Interviewer: The target is the cytochrome c oxidase copper chaperone: MAEPVKTTSTHSGILPTGADGKPLKPCCSCPETKKARDQCVFENGEENCGPLIQAHLKCMRDLGFKI

The starting antibody Fv, numbered sequentially along its heavy (H:) and light (L:) chains, is: VH: QVQLQESGAELMKPGASVKLSCKTSGYTFTAYSIEWLKQRPGHGLEWVGEIDLFQLDTKYNEKFKGRATFTADTSSNMAYMQLSSLTTEDSAIYYCARKLFGFPQQFNYWGQGTSVTVSS VL: DIVMTQSPSSLSVSAGEKVTLSCKSSQSLLSPDYNINLLAWYQQKPGQAPKLLIYGASKRQSGVPDRFTGSGSGTDFTLTISSVQAEDLAVYYCQNELQDPATFGAGTKLELK

The two are predicted to dock like this:
Amino acid sequence: MAEPVKTTSTHSGILPTGADGKPLKPCCSCPETKKARDQCVFENGEENCGPLIQAHLKCMRDLGFKI
Amino acid sequence: QVQLQESGAELMKPGASVKLSCKTSGYTFTAYSIEWLKQRPGHGLEWVGEIDLFQLDTKYNEKFKGRATFTADTSSNMAYMQLSSLTTEDSAIYYCARKLFGFPQQFNYWGQGTSVTVSS
Amino acid sequence: DIVMTQSPSSLSVSAGEKVTLSCKSSQSLLSPDYNINLLAWYQQKPGQAPKLLIYGASKRQSGVPDRFTGSGSGTDFTLTISSVQAEDLAVYYCQNELQDPATFGAGTKLELK
């Protein structure tokens, strides 16, 4: 756990846990879909990356983030 | 089309609180954060902070911590900034802007700005 | 905080001239995660909100004319307008995209003679 979780304390206060039993950080979870989303946005502009934005949201939702 | 519509101009007295609103449309609200920015003549643009609409988490620039409060209503696509203990230094145009959640600090859609004037 | 320094503070040119605006950051804006210099340029016309022109130091936002070119790396960045048009009258801001807090330069005001 490298970062303080101050940004999550104003919402649910509950973070899903990873395989090592440590709380997952929203900023840093689903790195593969995040990288794909971000690469698309840098290359094509955000307006052309809807499916990849939704894929990252789905990955986060599947990890148990409340979205 | 993406739109951010801000509330109207506010005339305030020192010591009061103001609540500004930002109504959004034309996109999936929860995939993004709303960023708040302050612009004063002679002081340029300052980032006040953000509320992510993903988990309703907030981050504040230390310059505004304790005085600025961000909230949102995801059912109405509204974001709010309350600024308390106003001084004349808070007289500025305040913008809301959209940023993709977890993406670098890139502000590609902006509201039209809300003028706040604080005078005795 | 990353300090963004712009020069000149103002510039007066004739339509059709080439202009170059400078932006320097107090530390490198190269992101190791993306291998991209995370620097944005905004145009703000009188009475309007800022409009994103350039992101990632050199990528033009959709709808921005190709006369606007961003370049530079590390700590030194430029915005070039190859042939200034009347509608380019504005203040131009650079902005650190790399980390919190987002910080902006003081702006360069472009005026037509």

Designer: All structures and binding outcomes here are computed predictions, not measurements.

Interviewer: Is H:L56→K bad news for predicted binding?

Designer: No, it's neutral news. This CDR-H2 leucine only grazes target T10, and lysine finds no lasting partner, so there seems little to gain or lose. The parent sequence, meaning the best design so far, stays as it is.

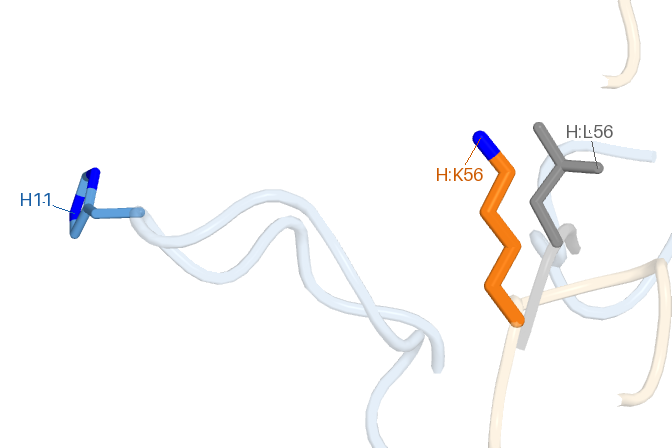
H:L56→K near target H11, with the old side chain gray, the new one orange and target residues blue. Throughout, dashed lines are the polar contacts of just the one model drawn; the description keeps to bonds found in a majority of the models.

Interviewer: What do H:R98→Y and H:P104→L do to affinity?

Designer: They reduce predicted affinity, so neither is kept. In CDR-H3, leucine rests against target F42 as proline does, but tyrosine cannot replace the arginine's salt bridge to target E46. The H:N108 hydrogen bond to E46 and the H:A31 contact with target L57 also go. Losing the charge pair is a plausible cause, though the changes aren't separated.

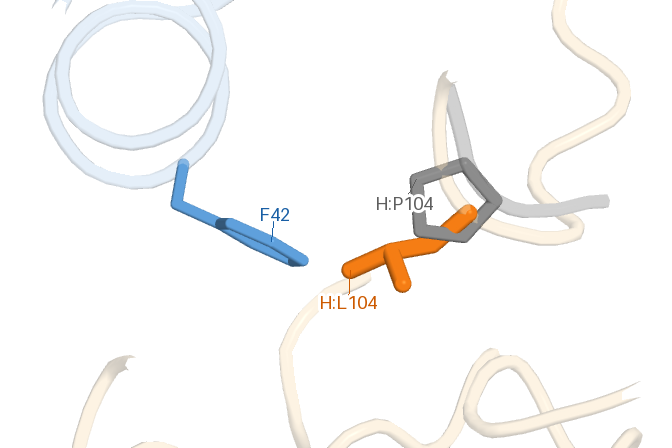
H:P104→L beside target F42.

Interviewer: Is binding lower or higher after H:Y32→W with L:K59→D?

Designer: Far lower in the prediction, and the pair is dropped. H:Y32 in CDR-H1 lies against target E46 and hydrogen-bonds to it, while L:K59 in CDR-L2 just brushes target F42. Tryptophan lacks the hydroxyl and aspartate reverses a charge, but the variant cannot be placed reliably on the target, so there are no new contacts to interpret.

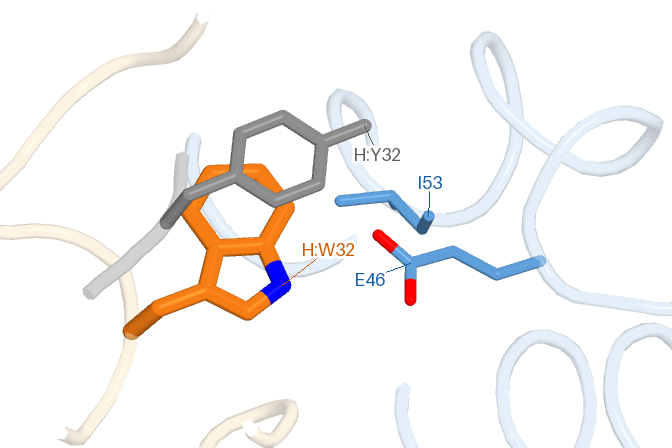
H:Y32→W with target E46 and I53.

Interviewer: Claim: the H:F103→R variant binds better than the parent sequence. Agree or disagree?

Designer: Disagree; it is predicted to bind worse. The CDR-H3 phenylalanine covers target D38, V41 and F42, whereas arginine only skims R37 and D38. The binder shifts, and L:Y34 loses its hydrogen bond to target K34. Despite the nearby acid, this patch seems to prefer a ring to a flexible positive charge. Phenylalanine stays.

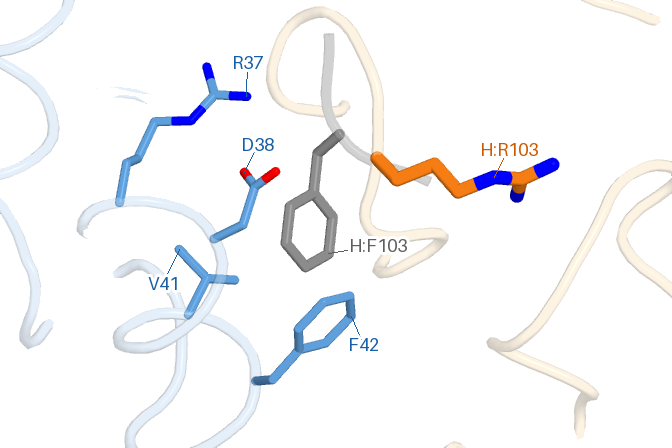
H:F103→R among target R37, D38, V41 and F42.

Interviewer: How does H:L100→V with L:Y34→A compare with the parent sequence?

Designer: It falls far short in predicted affinity and is discarded. The shorter valine in CDR-H3 keeps target R37 but trades I53 for E46. Alanine in CDR-L1 still touches target F42 but lacks the tyrosine's hydrogen bonds to K34 and D38. The binder moves, also breaking the H:G102 backbone bond to K34. Either shortened side chain could be responsible.

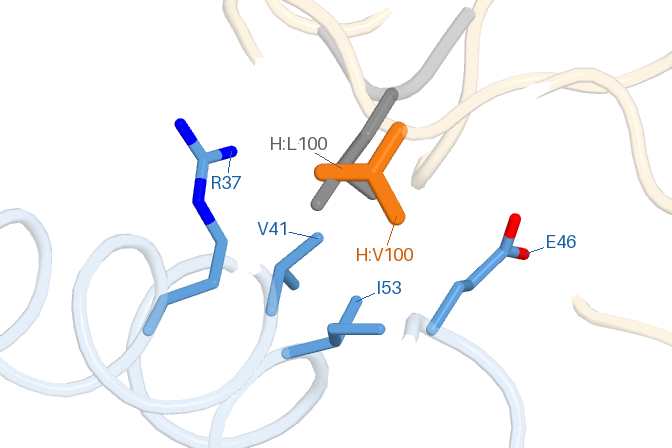
H:L100→V with target R37, V41, E46 and I53.

Interviewer: Are H:F101→I and H:F103→N bad news for binding?

Designer: Yes, predicted binding suffers, so the parent sequence stands. Isoleucine preserves the contact with target P26 and the backbone bond to R37, and adds C27. Asparagine makes only glancing contacts where the ring covers target D38, V41 and F42. In the shifted complex, H:Y32 and H:N108 lose target E46. The missing H:F103 ring is my suspect, given the arginine result.

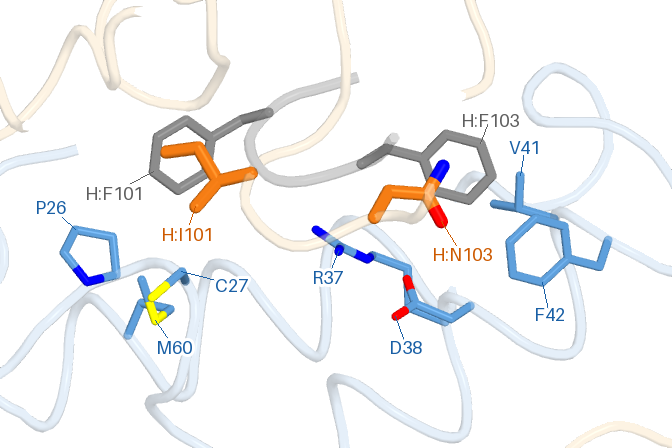
H:F101→I and H:F103→N with target P26, C27, R37, D38, V41, F42 and M60.

Interviewer: What does H:L53→A do to affinity?

Designer: It raises predicted affinity, and this variant becomes the parent sequence. Neither side chain at this CDR-H2 position touches the target consistently, so the contacts don't explain the gain. A smaller residue might let the loop settle differently, but that is conjecture.

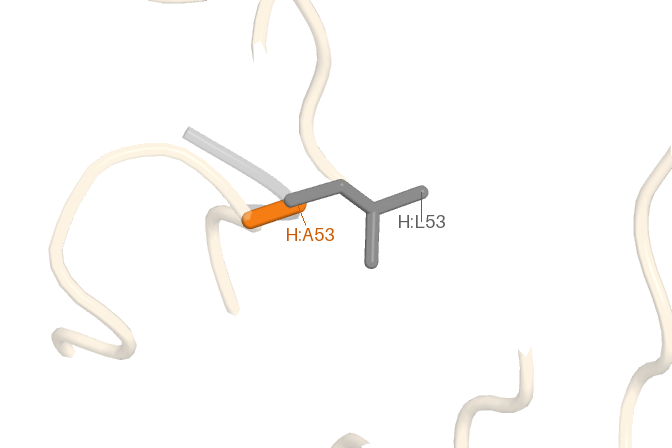
H:L53→A, with no target residue close enough to draw.

Interviewer: Is binding lower or higher after H:Q55→D and H:F101→L?

Designer: Higher, as modelled, and both are carried forward. In CDR-H2, glutamine loosely brushes target residues including L15, P26 and F65, while aspartate settles against P26. Leucine gives up the phenylalanine's P26 contact but retains the backbone bond to target R37. The binder repositions, so H:T30 hydrogen-bonds to target R61 and H:D57 forms a salt bridge with target K25. The benefit may come from this wider rearrangement.

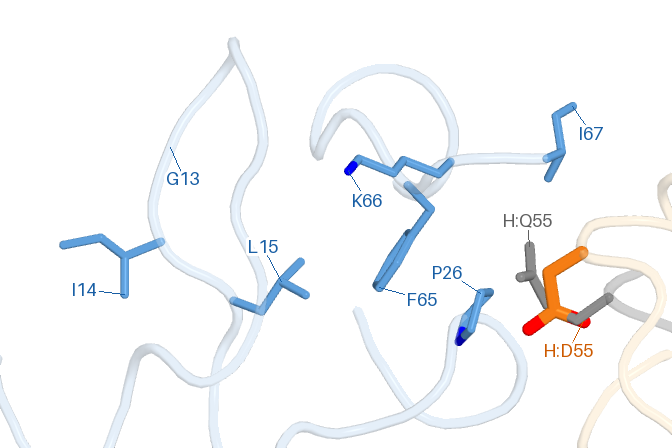
H:Q55→D with target G13, I14, L15, P26, F65, K66 and I67.

Interviewer: Claim: L:Y55→F makes a better binder. Agree or disagree?

Designer: Disagree; predicted binding is about equal, and the parent sequence is unchanged. Without its hydroxyl, this framework residue loses a hydrogen bond to the backbone of target V41, while the ring lies against F42, N44 and G45. The complex shifts, gaining CDR-H2 contacts with target S12 and L15 but losing CDR-H1 hydrogen bonds to E46, Q54 and R61. These may cancel out.

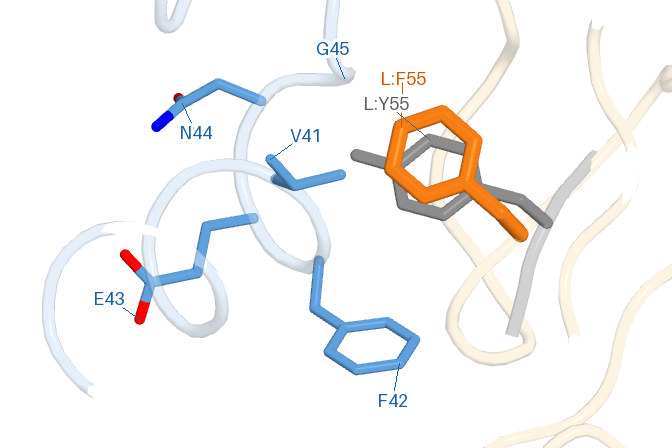
L:Y55→F beside target V41, F42, E43, N44 and G45.

Interviewer: How does H:T30→R with H:F103→Y compare in affinity?

Designer: It closely matches the parent sequence in the prediction and isn't adopted. Arginine in CDR-H1 replaces a hydrogen bond to target R61 with a like charge nearby. Tyrosine still covers target D38 and V41 and bonds to the F42 backbone, although packing around F42 thins. Keeping an aromatic ring seems tolerable, but opposing effects could be hidden here.

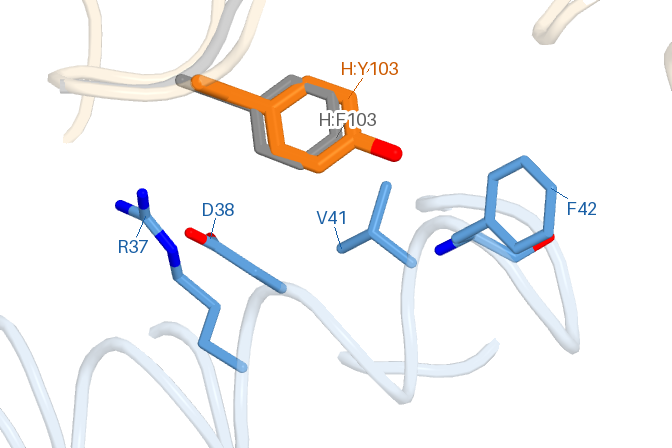
H:F103→Y with target R37, D38, V41 and F42.

Interviewer: Do L:Y34→H and L:L38→R spell trouble for binding?

Designer: Yes, computed binding weakens, so both CDR-L1 changes are left behind. Histidine holds none of the tyrosine's contacts with target K34, D38 and F42, and arginine scarcely reaches F42, where leucine sits snugly. H:F103 and H:P104 also come away from F42. More polar side chains probably disrupt the hydrophobic cluster around that ring.

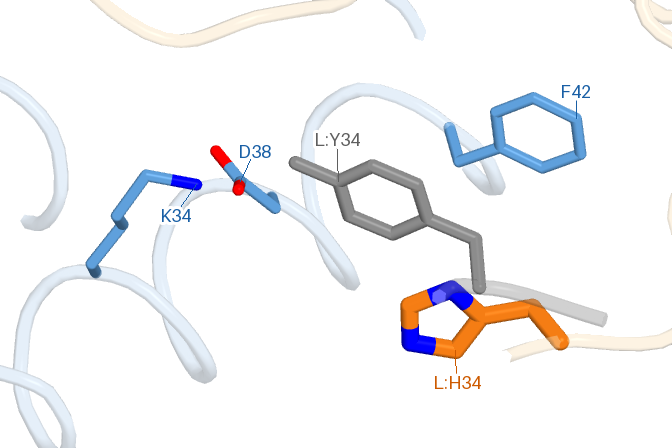
L:Y34→H with target K34, D38 and F42.

Interviewer: What does H:F54→L do to affinity?

Designer: It leaves predicted affinity about where it is, so the parent sequence stays. Leucine in CDR-H2 retains target P26, F65 and I67 but lets go of L57, M60 and R61. As the binder shifts, H:D52 meets P26 and H:D55 meets target L15, perhaps compensating. An aromatic ring appears unnecessary here.

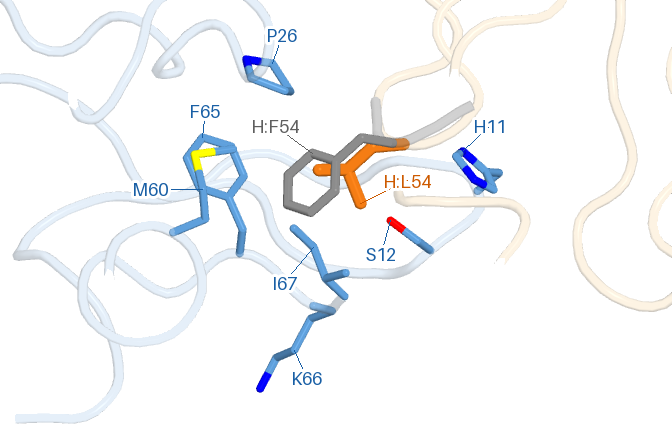
H:F54→L, with the old binder laid onto the new pose, near target H11, S12, P26, M60, F65, K66 and I67.

Interviewer: Is binding lower or higher with H:F54→I and L:Y55→F together?

Designer: Higher by prediction, making this the parent sequence. Isoleucine contacts target P26, F65 and I67, as leucine does, and L:F55 again gives up the bond to target V41 and lies along F42, N44 and G45. The binder resettles with H:A31 against target L57 and I67. Since L:Y55→F alone is neutral, isoleucine's branched shape may matter, but whether it needs the light-chain change is unresolved.

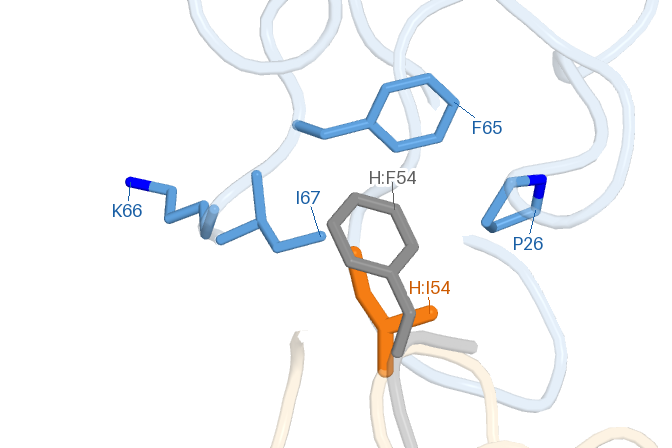
H:F54→I, with the old binder laid onto the new pose, near target P26, F65, K66 and I67.

Interviewer: Claim: H:L56→G with H:Q106→R improves binding. Agree or disagree?

Designer: Disagree; expected binding is about equal, and neither is kept. H:56 remains peripheral, grazing target H11 instead of S12. Arginine in CDR-H3 turns a faint contact with target V41 into a hydrogen bond to its backbone, but L:Y34 loses its bond to target D38 and L:F55 leaves F42. It looks like an even exchange.

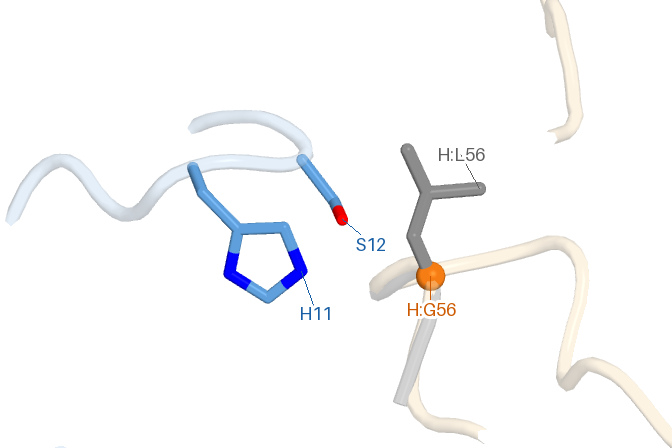
H:L56→G near target H11 and S12.

Interviewer: How does H:T30→Y with L:D33→W measure up to the parent sequence?

Designer: It falls short in modelled affinity and is set aside. Both original residues hardly reach the target. Tyrosine now leans on target H11 and I67, and tryptophan in CDR-L1 on K35, but H:A31 loses I67, H:L101 loses target C27 and L:F55 loses target N44. Bulk at the rim may add contacts at the expense of the existing fit.

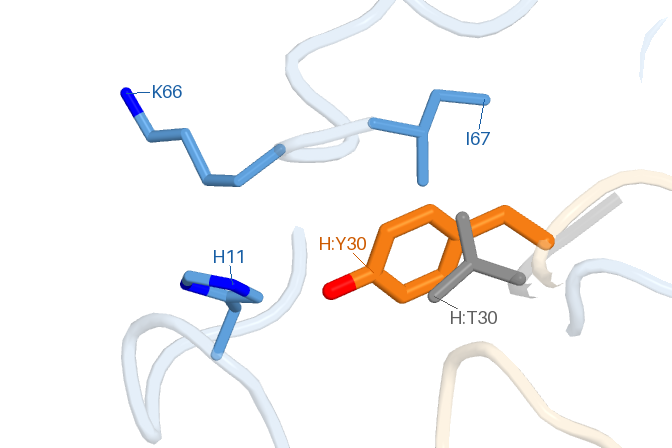
H:T30→Y with target H11, K66 and I67.

Interviewer: Is H:D55→T bad news for binding?

Designer: Yes, predicted binding suffers, and aspartate stays. Both residues sit against target L15 and P26, so the local contacts don't explain it. Elsewhere, H:A31 loses target I67 and H:L101 loses target C27. Aspartate's charge or shape may help position the loops.

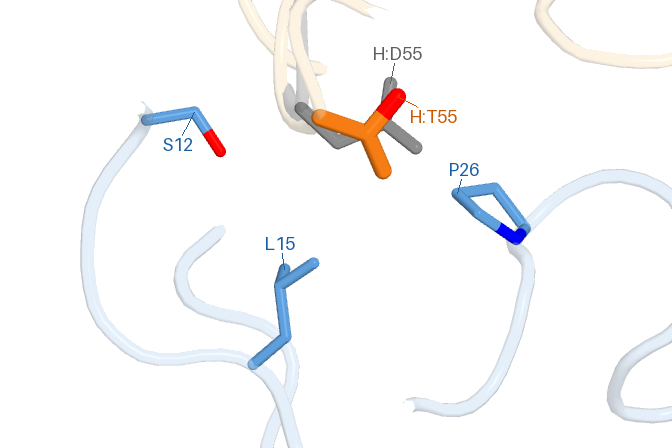
H:D55→T with target S12, L15 and P26.

Interviewer: What does H:A31→L do to affinity?

Designer: It reduces computed affinity, so alanine remains. Leucine touches the same target residues, L57 and I67, but H:I54 parts from target F65, and H:L100 from target E46 and I53. The larger side chain probably acts as a wedge where a methyl group suffices.

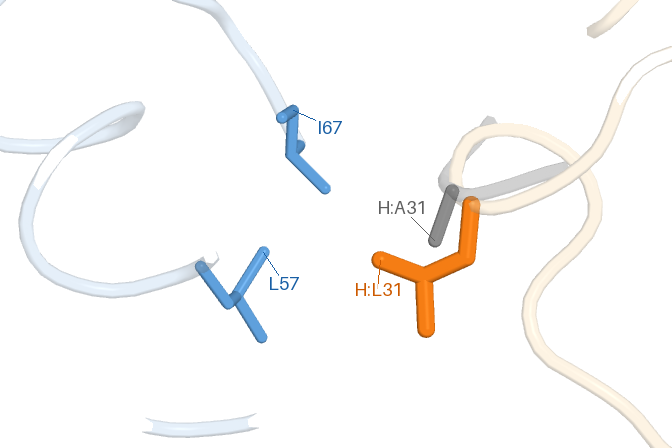
H:A31→L against target L57 and I67.

Interviewer: Is binding lower or higher after H:N108→L?

Designer: Neither; it is predicted to be essentially the same, and the change isn't retained. The CDR-H3 asparagine now only skims target E46 and E47. Leucine rests on E46, but H:Y32 loses its hydrogen bond there, which may offset the new contact.

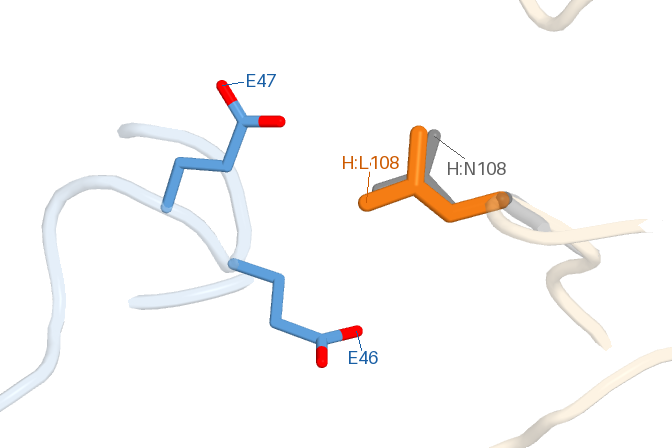
H:N108→L near target E46 and E47.

Interviewer: Which design comes out best overall?

Designer: The one carrying H:L53→A, H:F54→I, H:Q55→D, H:F101→L and L:Y55→F. It is predicted to bind far better than the start, with a confidently modelled interface.

Its sequence is: VH: QVQLQESGAELMKPGASVKLSCKTSGYTFTAYSIEWLKQRPGHGLEWVGEIDAIDLDTKYNEKFKGRATFTADTSSNMAYMQLSSLTTEDSAIYYCARKLLGFPQQFNYWGQGTSVTVSS VL: DIVMTQSPSSLSVSAGEKVTLSCKSSQSLLSPDYNINLLAWYQQKPGQAPKLLIFGASKRQSGVPDRFTGSGSGTDFTLTISSVQAEDLAVYYCQNELQDPATFGAGTKLELK

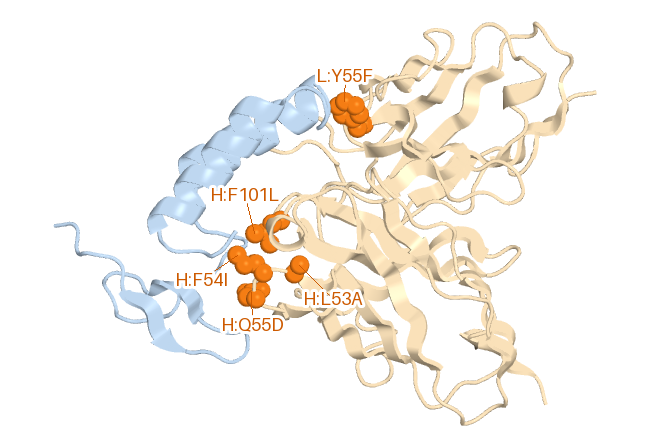
The whole final complex, with the target pale blue, the binder pale orange and side chains that differ from the start as orange spheres.

Interviewer: What does this target want from a binder?

Designer: The predictions favor a largely hydrophobic surround for target F42, built from H:F103, H:P104, L:Y34, L:I36, L:L38 and L:F55. An aromatic ring at H:103 has direct support. Tyrosine at L:34, which also hydrogen-bonds to target D38, looks valuable, as do H:R98 and H:Y32 facing target E46 and H:L100 reaching target I53, though that evidence comes from paired changes. Backbone hydrogen bonds tie H:L101 and H:G102 to target R37 and K34.

Around target L15, P26, F65 and I67, they favor a hydrophobic residue at H:54, with isoleucine doing well alongside L:F55, and aspartate at H:55. Alanine is preferred to leucine at both H:31 and H:53. They argue against putting arginine or smaller polar residues into the F42 cluster, removing the salt bridge to E46, and adding bulk at the rim that displaces existing contacts.